# Changing a Minibinder Against a DUF1064 Domain-Containing Protein

The target is a DUF1064 domain-containing protein from *Rhizobium*.

Target sequence: MSKPKRSKFRNEPVVIDGIRFDSKKEGNRWLELKALERAGEISHLVRQPKFYLFGSKGPVLMKSARYPNGRRATWRGDFAYFCSRRNKRICEDVKGMRTDMYLLKKASVLACYPGLEIVEI

Starting binder, a minibinder: MLTMKEIVAIAKEVFEEAGHGDLVEDAEYDVENDETGSAVAAILELRNTDPPAWKKLLEKAFSKQ

A model of the two together, with the target as the first chain:
Amino acid sequence: MSKPKRSKFRNEPVVIDGIRFDSKKEGNRWLELKALERAGEISHLVRQPKFYLFGSKGPVLMKSARYPNGRRATWRGDFAYFCSRRNKRICEDVKGMRTDMYLLKKASVLACYPGLEIVEI
Amino acid sequence: MLTMKEIVAIAKEVFEEAGHGDLVEDAEYDVENDETGSAVAAILELRNTDPPAWKKLLEKAFSKQ
């Protein structure tokens, strides 16, 4: 008797607080973070923060056929907030797949934003 | 989509042009030993050493996606 294959082509989005999330895990984390914010443990909670990559001589630009002069390279997490006890800005990424380019972008963001911590869940 | 080996090859090219390709050797060693996290950290340190070359490396890598 064979087990059914896991389908990686199905999305199981959920709606929580009127917000669509890509997974139940992401939605549940949002609720946890909102409770922490209400309790005063974190502040400035935001969804889908975007971080721009830059060096001392300006922004990192990605060129493509659509953007021949380049567009600003970015990295986006799932949540960001300030953690009072740690005195630290934290970005959370509820993610399953990590390519080598993802790793390079993440490391580059950390270099661009001293004091930022990225937590993968 | 670029692999870490390809990314490090771009880094070597850029930093040799800048006159200090030897600074990429740690990343090259890490990639050859499948130490992807260490290779990324070594590339990150290049930002502190030669910021313009590091920016050029990222622009080349990200433009080839």

Every structure and every outcome described here is computed by a structural model, not measured, so read the effects as likely but unverified.

## Met4Thr, Asp30Glu, Asn48Asp and Ala61Leu

Each mutant is compared with the template, the best design so far, which is at first the starting binder. Met4, in the binder's helix 1, lies against target Asp100 and hydrogen-bonds to it through its own backbone. Ala61, in helix 4, just grazes target Met101. Asp30 (helix 2) and Asn48 (helix 3) have no lasting contact with the target.

The four changes together bring a large predicted loss, and the template stays as it was. The model cannot place this mutant with confidence, so its new contacts are unknown. One plausible factor is that Thr is shorter and more polar than Met, but the changes are not separated here.

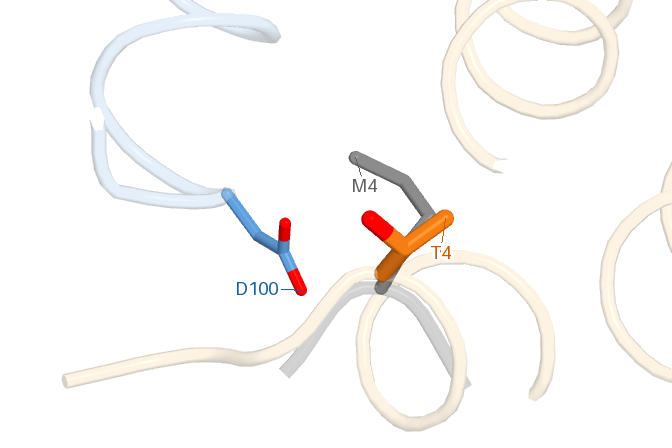
Met4Thr beside target Asp100, with the mutant laid onto the earlier design's pose; the old side chain is gray, the new one orange and the target blue. Here and below, any dashes link polar atoms that lie close in one sampled model; the text counts only contacts that most of the models share.

## Leu2Met, Arg47Phe, Lys55Thr and Phe62Asp

Leu2, in the loop at the start of the binder, rests on target Met101. Arg47 (helix 3) packs against target Ala111, and its side chain hydrogen-bonds to the backbone of Phe54 and Ala111. Lys55 (helix 4) lies along target residues Lys57 to Val60. Phe62, also in helix 4, sits among target Leu53, Met62, Met101, Leu104 and Lys105.

Computed binding goes down sharply, and none of the changes is kept. The mutant's position on the target is uncertain. Phe62Asp probably contributes, since it puts a negative charge where a greasy ring met mostly hydrophobic side chains.

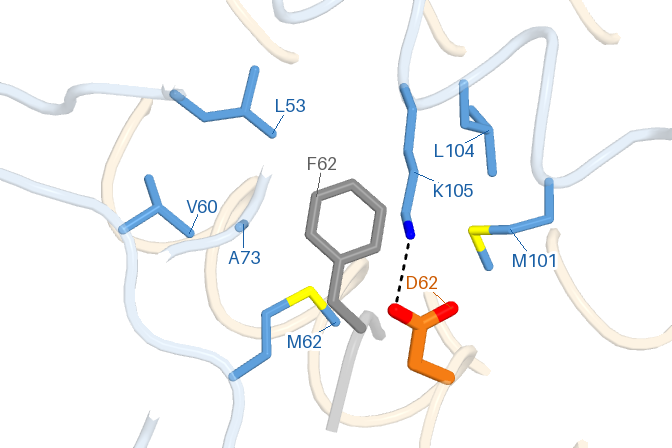
Phe62Asp, shown with target Leu53, Val60, Met62, Ala73, Met101, Leu104 and Lys105.

## Met4Leu

This single change returns to Met4, which touches target Asp100 with its side chain and hydrogen-bonds to it through its backbone. Leu is also hydrophobic, but it is branched and a little shorter.

The mutant is far inferior to the template by the score, and Met4 remains. No reliable pose shows what Leu4 does instead. Because Leu is about as greasy as Met, hydrophobicity alone cannot explain the loss; the longer, unbranched shape of Met may matter.

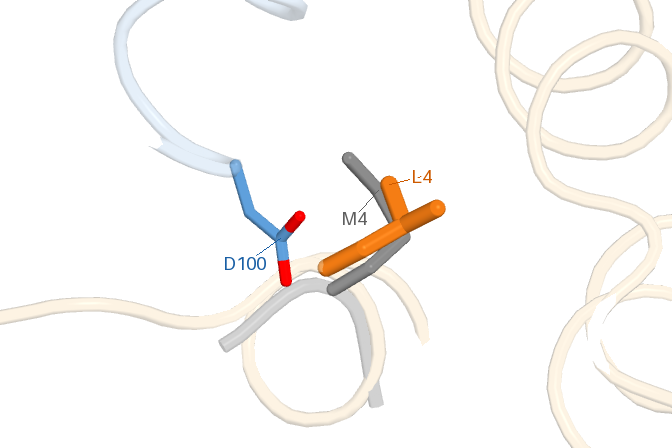
Met4Leu beside target Asp100, with the mutant laid onto the earlier design's pose.

## Arg47Ala, Ala61Trp and Phe62Gln

Arg47 holds the backbone of target Phe54 and Ala111 through its side chain. Ala61 makes slight contact with target Met101, and Phe62 fills the hydrophobic site around target Leu53, Met62, Met101 and Leu104.

Again the predicted loss is large, and the template is unchanged. The model gives no trustworthy placement. Ala47 has no side-chain group able to replace Arg's hydrogen bonds, which is a likely part of the problem, though the other two changes may weigh as much.

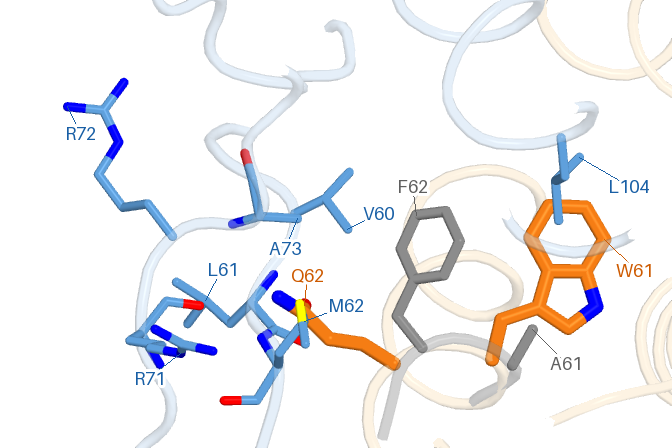
Phe62Gln and Ala61Trp, laid onto the earlier design's pose, with target Val60, Leu61, Met62, Arg71, Arg72, Ala73 and Leu104.

## Val40Ile, Leu44Lys, Leu58Phe and Gln65Met

In helix 3, Val40 lightly touches target Leu103, Leu104 and Ala107, while Leu44 packs on Ala107. Leu58, in helix 4, covers target Val60 and Leu104. Gln65, at the binder's tail end, lies on target Met101.

The modelled interaction becomes much weaker, so all four original residues stay. The new contacts cannot be read with any confidence. Leu44Lys is a reasonable suspect, because it sets a charged side chain against the small, nonpolar Ala107.

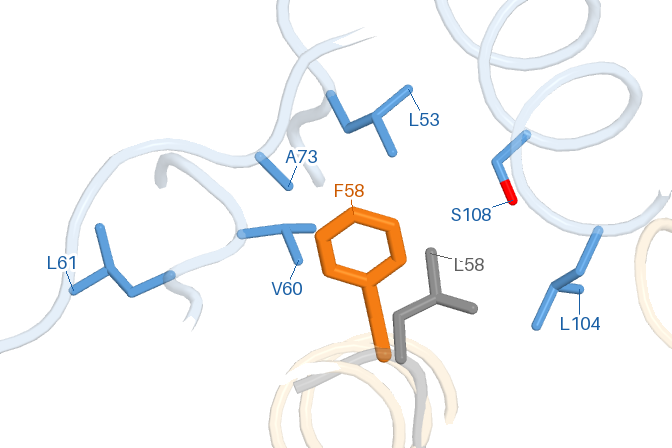
Leu58Phe, laid onto the earlier design's pose, near target Leu53, Val60, Leu61, Ala73, Leu104 and Ser108.

## Leu44Phe

Here Leu44 changes alone. It packs on target Ala107, and Phe keeps the hydrophobic character while adding a bulkier, flat ring.

Computed binding goes down, plainly though not drastically, and Leu44 is retained. The pose is too uncertain to show where the ring goes. Since greasiness is preserved, the larger size of Phe is the likelier difficulty.

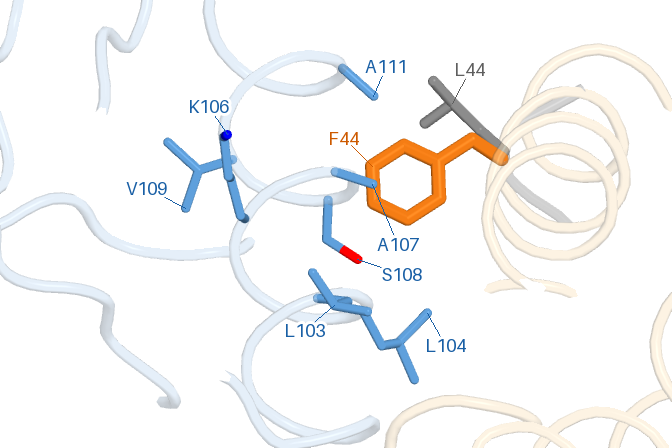
Leu44Phe, laid onto the earlier design's pose, with target Leu103, Leu104, Lys106, Ala107, Ser108, Val109 and Ala111.

## Thr3Asp, Arg47Leu, Glu59Asp and Phe62Tyr

Thr3, in the first loop, just reaches target Asp100. Arg47 hydrogen-bonds to the backbone of target Phe54 and Ala111. Glu59 (helix 4) packs on target Val60, and its side chain hydrogen-bonds to the backbone of Leu61. Phe62 occupies its hydrophobic site; Tyr would add a hydroxyl to the ring.

This mutant shows a clear predicted loss, and the template carries on without these changes. Its contacts are not resolved. Leu47 cannot make the hydrogen bonds of Arg47, which may account for some of the loss.

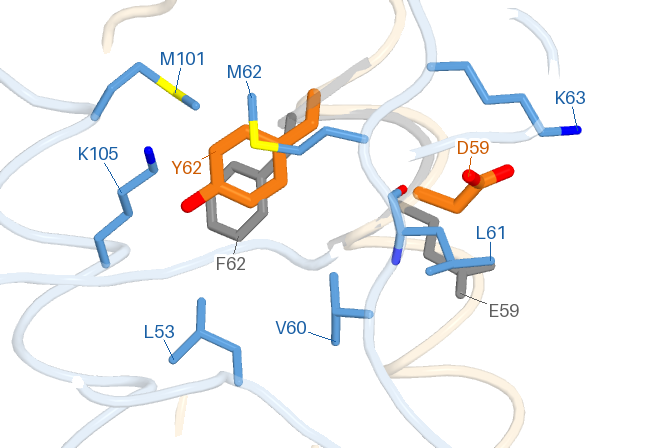
Phe62Tyr and Glu59Asp, laid onto the earlier design's pose, near target Leu53, Val60, Leu61, Met62, Lys63, Met101 and Lys105.

## Val40Leu

Val40 sits in helix 3 and makes only light contact with target Leu103, Leu104 and Ala107. Leu is one carbon longer and equally nonpolar.

The modelled interaction gets stronger, and Leu40 becomes part of the template. It now packs firmly on target Leu103 and Leu104. Nearby, Pro52 gains contact with target Ser56, and Lys55 exchanges Gly58 for Gly55. The extra reach of Leu into a hydrophobic patch is the likely reason.

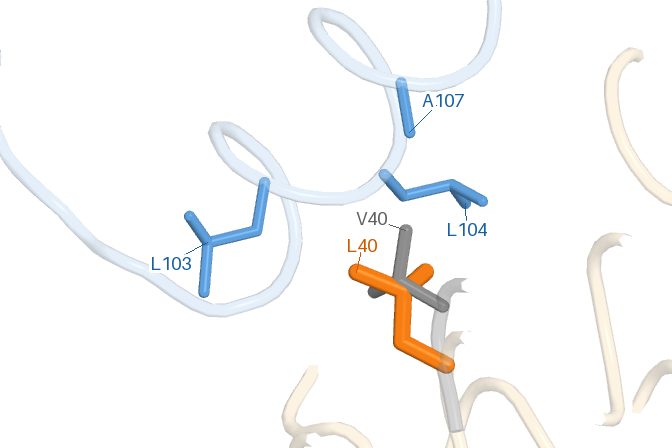
Val40Leu against target Leu103, Leu104 and Ala107.

## Met4Thr, Glu16Lys and Thr49Lys

Met4Thr returns, now on the template with Leu40. Met4 still contacts target Asp100 through both side chain and backbone. Glu16 (helix 1) and Thr49 (helix 3) do not hold on to any target residue.

There is a large predicted loss, and the three changes are dropped. The binder is not confidently placed. The shorter, more polar Thr4 may again be harmful, but the two new Lys residues also alter the binder's charge and cannot be excluded.

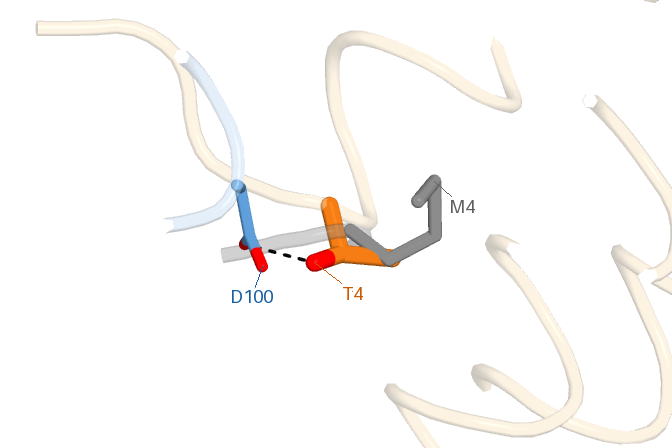
Met4Thr beside target Asp100.

## Thr3His, Ile7Lys and Thr36Met

Thr3 and Thr36, from the first loop and helix 3, both lightly touch target Asp100. Ile7, in helix 1, packs against target Asp100, Met101 and Leu104.

The mutant falls far below the template, which keeps all three residues. What the new side chains touch remains unclear. Lys7 would bring a positive charge to the side of Met101 and Leu104, a probable cost that nearby Asp100 does not seem to repay.

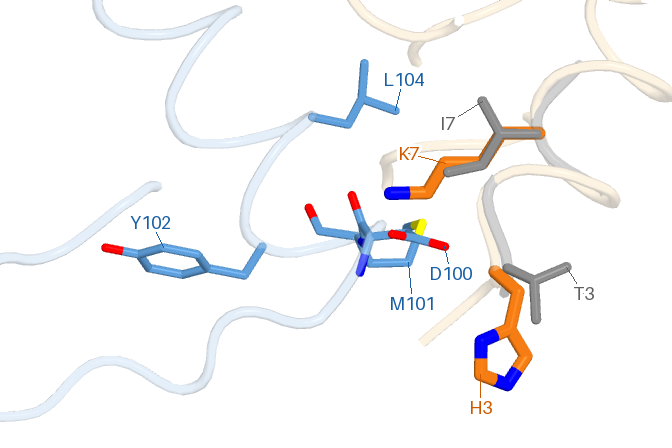
Ile7Lys and Thr3His, laid onto the earlier design's pose, with target Asp100, Met101, Tyr102 and Leu104.

## Met1Gln, Arg47Glu and Lys55Tyr

In the current template, Met1 lies on target Thr99 and Met101, and Arg47 packs on target Ala111. Lys55 packs on target Gly55 and Val60, with its side chain hydrogen-bonded to the backbone of Pro59.

Computed binding drops heavily, and the template is not altered. No dependable contacts emerge for the mutant. Gln1 is more polar than Met against Met101, which may hurt, yet the changes at 47 and 55 are equally open to blame.

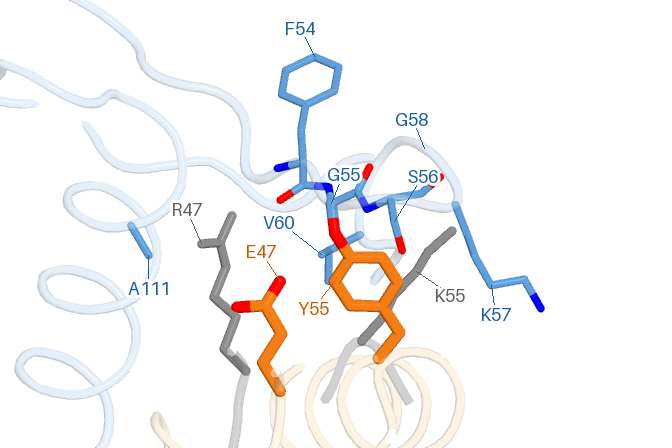
Lys55Tyr and Arg47Glu near target Phe54, Gly55, Ser56, Lys57, Gly58, Val60 and Ala111.

## Thr36Leu

Thr36, in helix 3, just brushes target Asp100. Leu replaces its small polar side chain with a larger greasy one, and nothing else changes.

By the score, the mutant is far inferior, so Thr36 stays. The model offers no firm pose. A likely reason is that a nonpolar side chain suits the neighborhood of the charged Asp100 poorly. So light a contact does not by itself explain so large a loss.

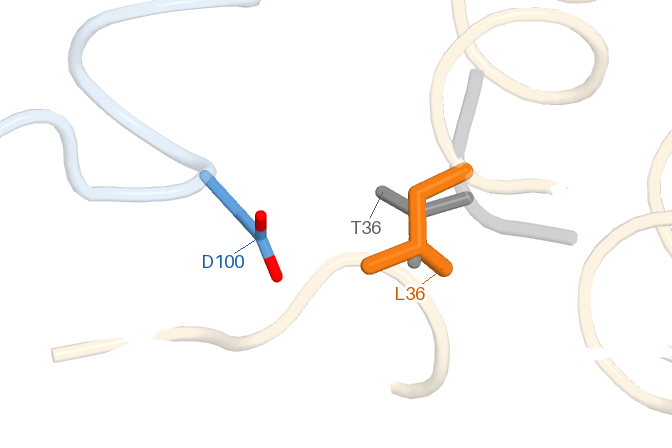
Thr36Leu beside target Asp100.

## Thr36Phe, Leu40Gly and Thr49Ser

Thr36 touches target Asp100 lightly, Leu40 packs on target Leu103 and Leu104, and Thr49 has no settled target contact. All three are in helix 3.

The modelled interaction is much weaker, and the template keeps Leu40. The mutant's pose cannot be trusted. Gly40 has no side chain to cover the two target Leu residues, so a loss of hydrophobic contact is expected, although Phe36 may do harm as well.

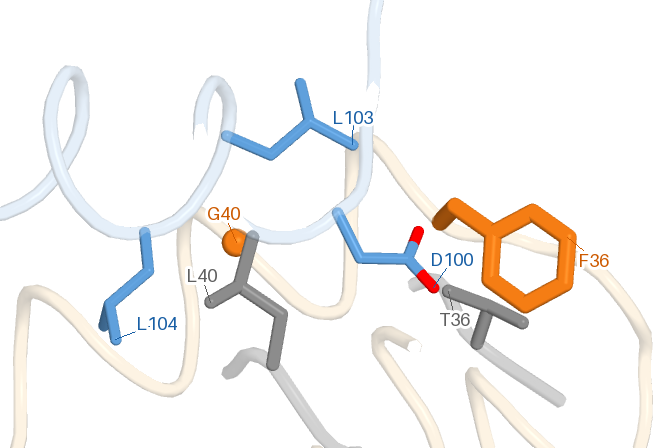
Leu40Gly and Thr36Phe near target Asp100, Leu103 and Leu104.

## Asp30Glu, Gly37Glu, Thr49Ala and Lys64Ala

None of these binder positions has a steady contact with the target: Asp30 is in helix 2, Gly37 and Thr49 are in helix 3, and Lys64 is in helix 4.

A predicted gain follows, and all four changes join the template. Glu37 now comes within light reach of target Arg98, while the other three still touch nothing lasting. Attraction between opposite charges may help at position 37, but the contacts do not show how the gain is shared.

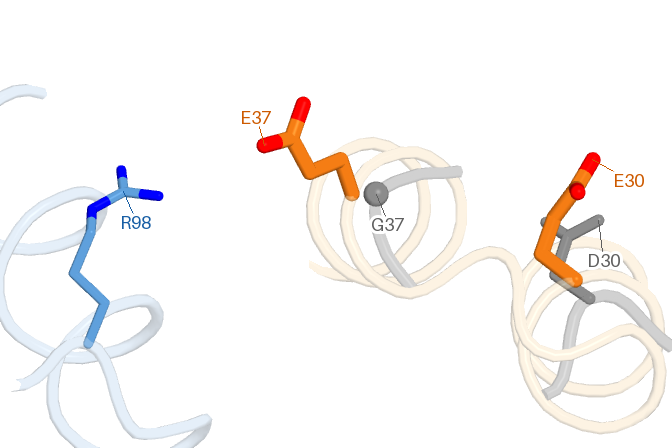
Gly37Glu and Asp30Glu, with target Arg98.

## Ile7Tyr, Ala61Phe and Gln65Phe

Ile7 packs on target Asp100, Met101 and Leu104. Ala61 faintly touches target Met101 and Leu104, and Gln65 lies on Met101. Each is exchanged for an aromatic residue.

The result is a steep predicted loss, and the template remains in place. With the pose unsettled, the rings cannot be located. All three are much larger than the side chains they replace, so crowding is a fair guess.

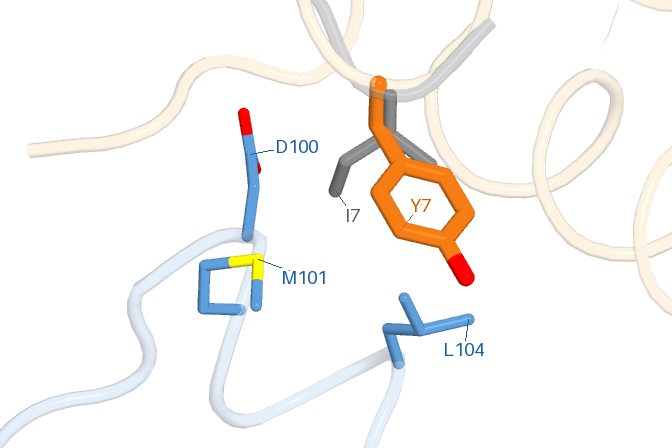
Ile7Tyr, laid onto the earlier design's pose, near target Asp100, Met101 and Leu104.

## Ser38Gly, Asp50Tyr and Trp54His

Trp54, in helix 4, packs on target Ser108. Ser38 (helix 3) and Asp50 (the loop before helix 4) have no enduring target contact.

This mutant is superior by the score, and its three changes enter the template. His54 gives up the contact with Ser108, and neither Gly38 nor Tyr50 gains one. Elsewhere, Arg47 regains its side-chain hydrogen bond to the backbone of target Phe54, and Lys55 now packs on Ser56, while Pro52 leaves Ser56. These shifts may help, but the contacts do not fully explain the gain.

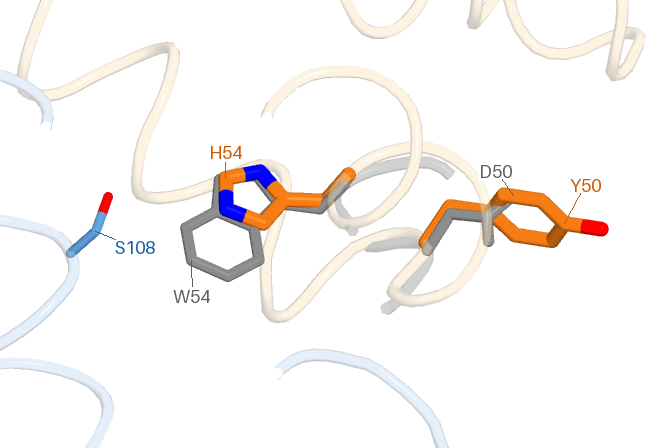
Trp54His and Asp50Tyr, with target Ser108.

## Thr3Ser, Arg47Tyr and Lys55Tyr

Thr3 lightly touches target Asp100. Arg47 packs on target Ala111 and hydrogen-bonds to the backbone of Phe54. Lys55 packs on Gly55, Ser56 and Val60, with side-chain hydrogen bonds to the backbone of Ser56 and Pro59.

Computed binding goes down by a large margin, and the template is kept. This time some contacts can be followed. Ser3 behaves like Thr3. Tyr47 moves to Ser56, losing Ala111 and the hydrogen bond to Phe54. Tyr55 keeps its bond to Pro59 but not the one to Ser56, and the unchanged Glu59 loses its hold on Val60 and Leu61. The lost hydrogen bonds probably matter.

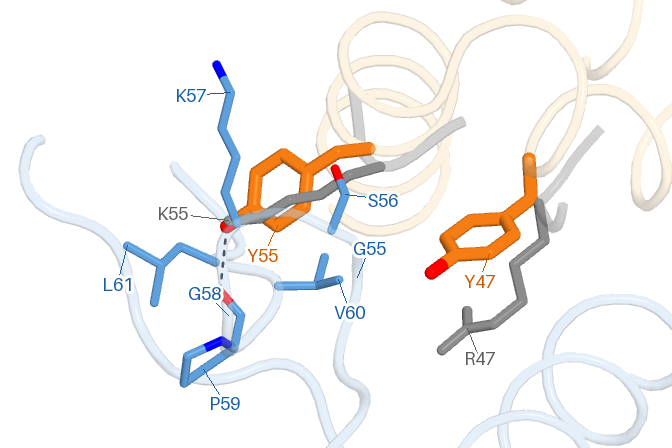
Lys55Tyr and Arg47Tyr among target residues Gly55 to Leu61.

## Leu40Phe, Pro51Gln and Glu59Trp

Leu40 packs on target Leu103, Leu104 and Ala107. Pro51, at the start of helix 4, slightly touches target Ser56. Glu59 packs on target Val60 and Leu61, and its side chain hydrogen-bonds to the backbone of Leu61.

The mutant does far worse than the template in the prediction, and its changes are not adopted. Its contacts cannot be assigned. Trp59 is bulky and lacks the charge of Glu, so the bond to Leu61 may be lost, but Phe40 and Gln51 could also contribute.

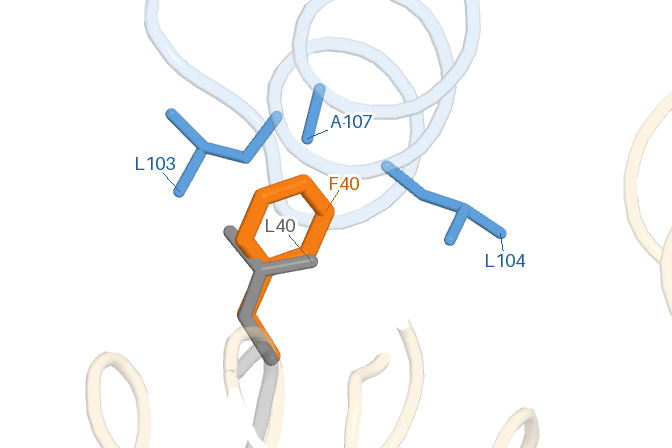
Leu40Phe, laid onto the earlier design's pose, with target Leu103, Leu104 and Ala107.

## The final design

The best design overall is the mutant that brought in Gly38, Tyr50 and His54, on top of Leu40 and then Glu30, Glu37, Ala49 and Ala64. It is predicted to bind far better than the starting binder, and its modelled pose is confident.

Final binder: MLTMKEIVAIAKEVFEEAGHGDLVEDAEYEVENDETEGALAAILELRNAYPPAHKKLLEKAFSAQ

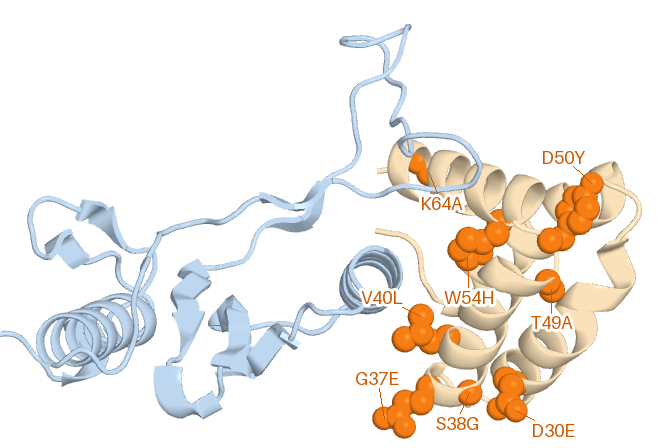
The whole final complex, with the target pale blue, the binder pale orange and the side chains that differ from the start as orange spheres.

## What this target wants from a binder

The predictions favor a hydrophobic core with polar anchors at its edge. On the target helix that includes Met101, Leu104 and Ala107, medium-sized nonpolar side chains serve best. Leu40 has the clearest support, since Val40Leu improves the prediction alone. Leu44 is preferred to Phe in a single change. Ile7, Leu58 and Phe62 also fill this surface; their replacements all accompany losses, but always alongside other changes, so their individual worth is less certain.

Near target Asp100, the predictions favor Met at position 4, where even Leu fails alone, and a small polar Thr at position 36, where Leu fails alone too.

Along the target loop from Phe54 to Leu61, the model favors long, charged side chains that hydrogen-bond to the backbone: Arg47, Lys55 and Glu59. Every replacement tried at these positions comes with a loss, though never in isolation.

Away from the main contacts there is more freedom. The gains with Glu37, near target Arg98, and with His54 come from grouped changes, so they are leads rather than rules. What the predictions advise against is charge or strong polarity in the hydrophobic core, oversized rings where Leu or Ile already fits, and the loss of side chains that hold the loop's backbone.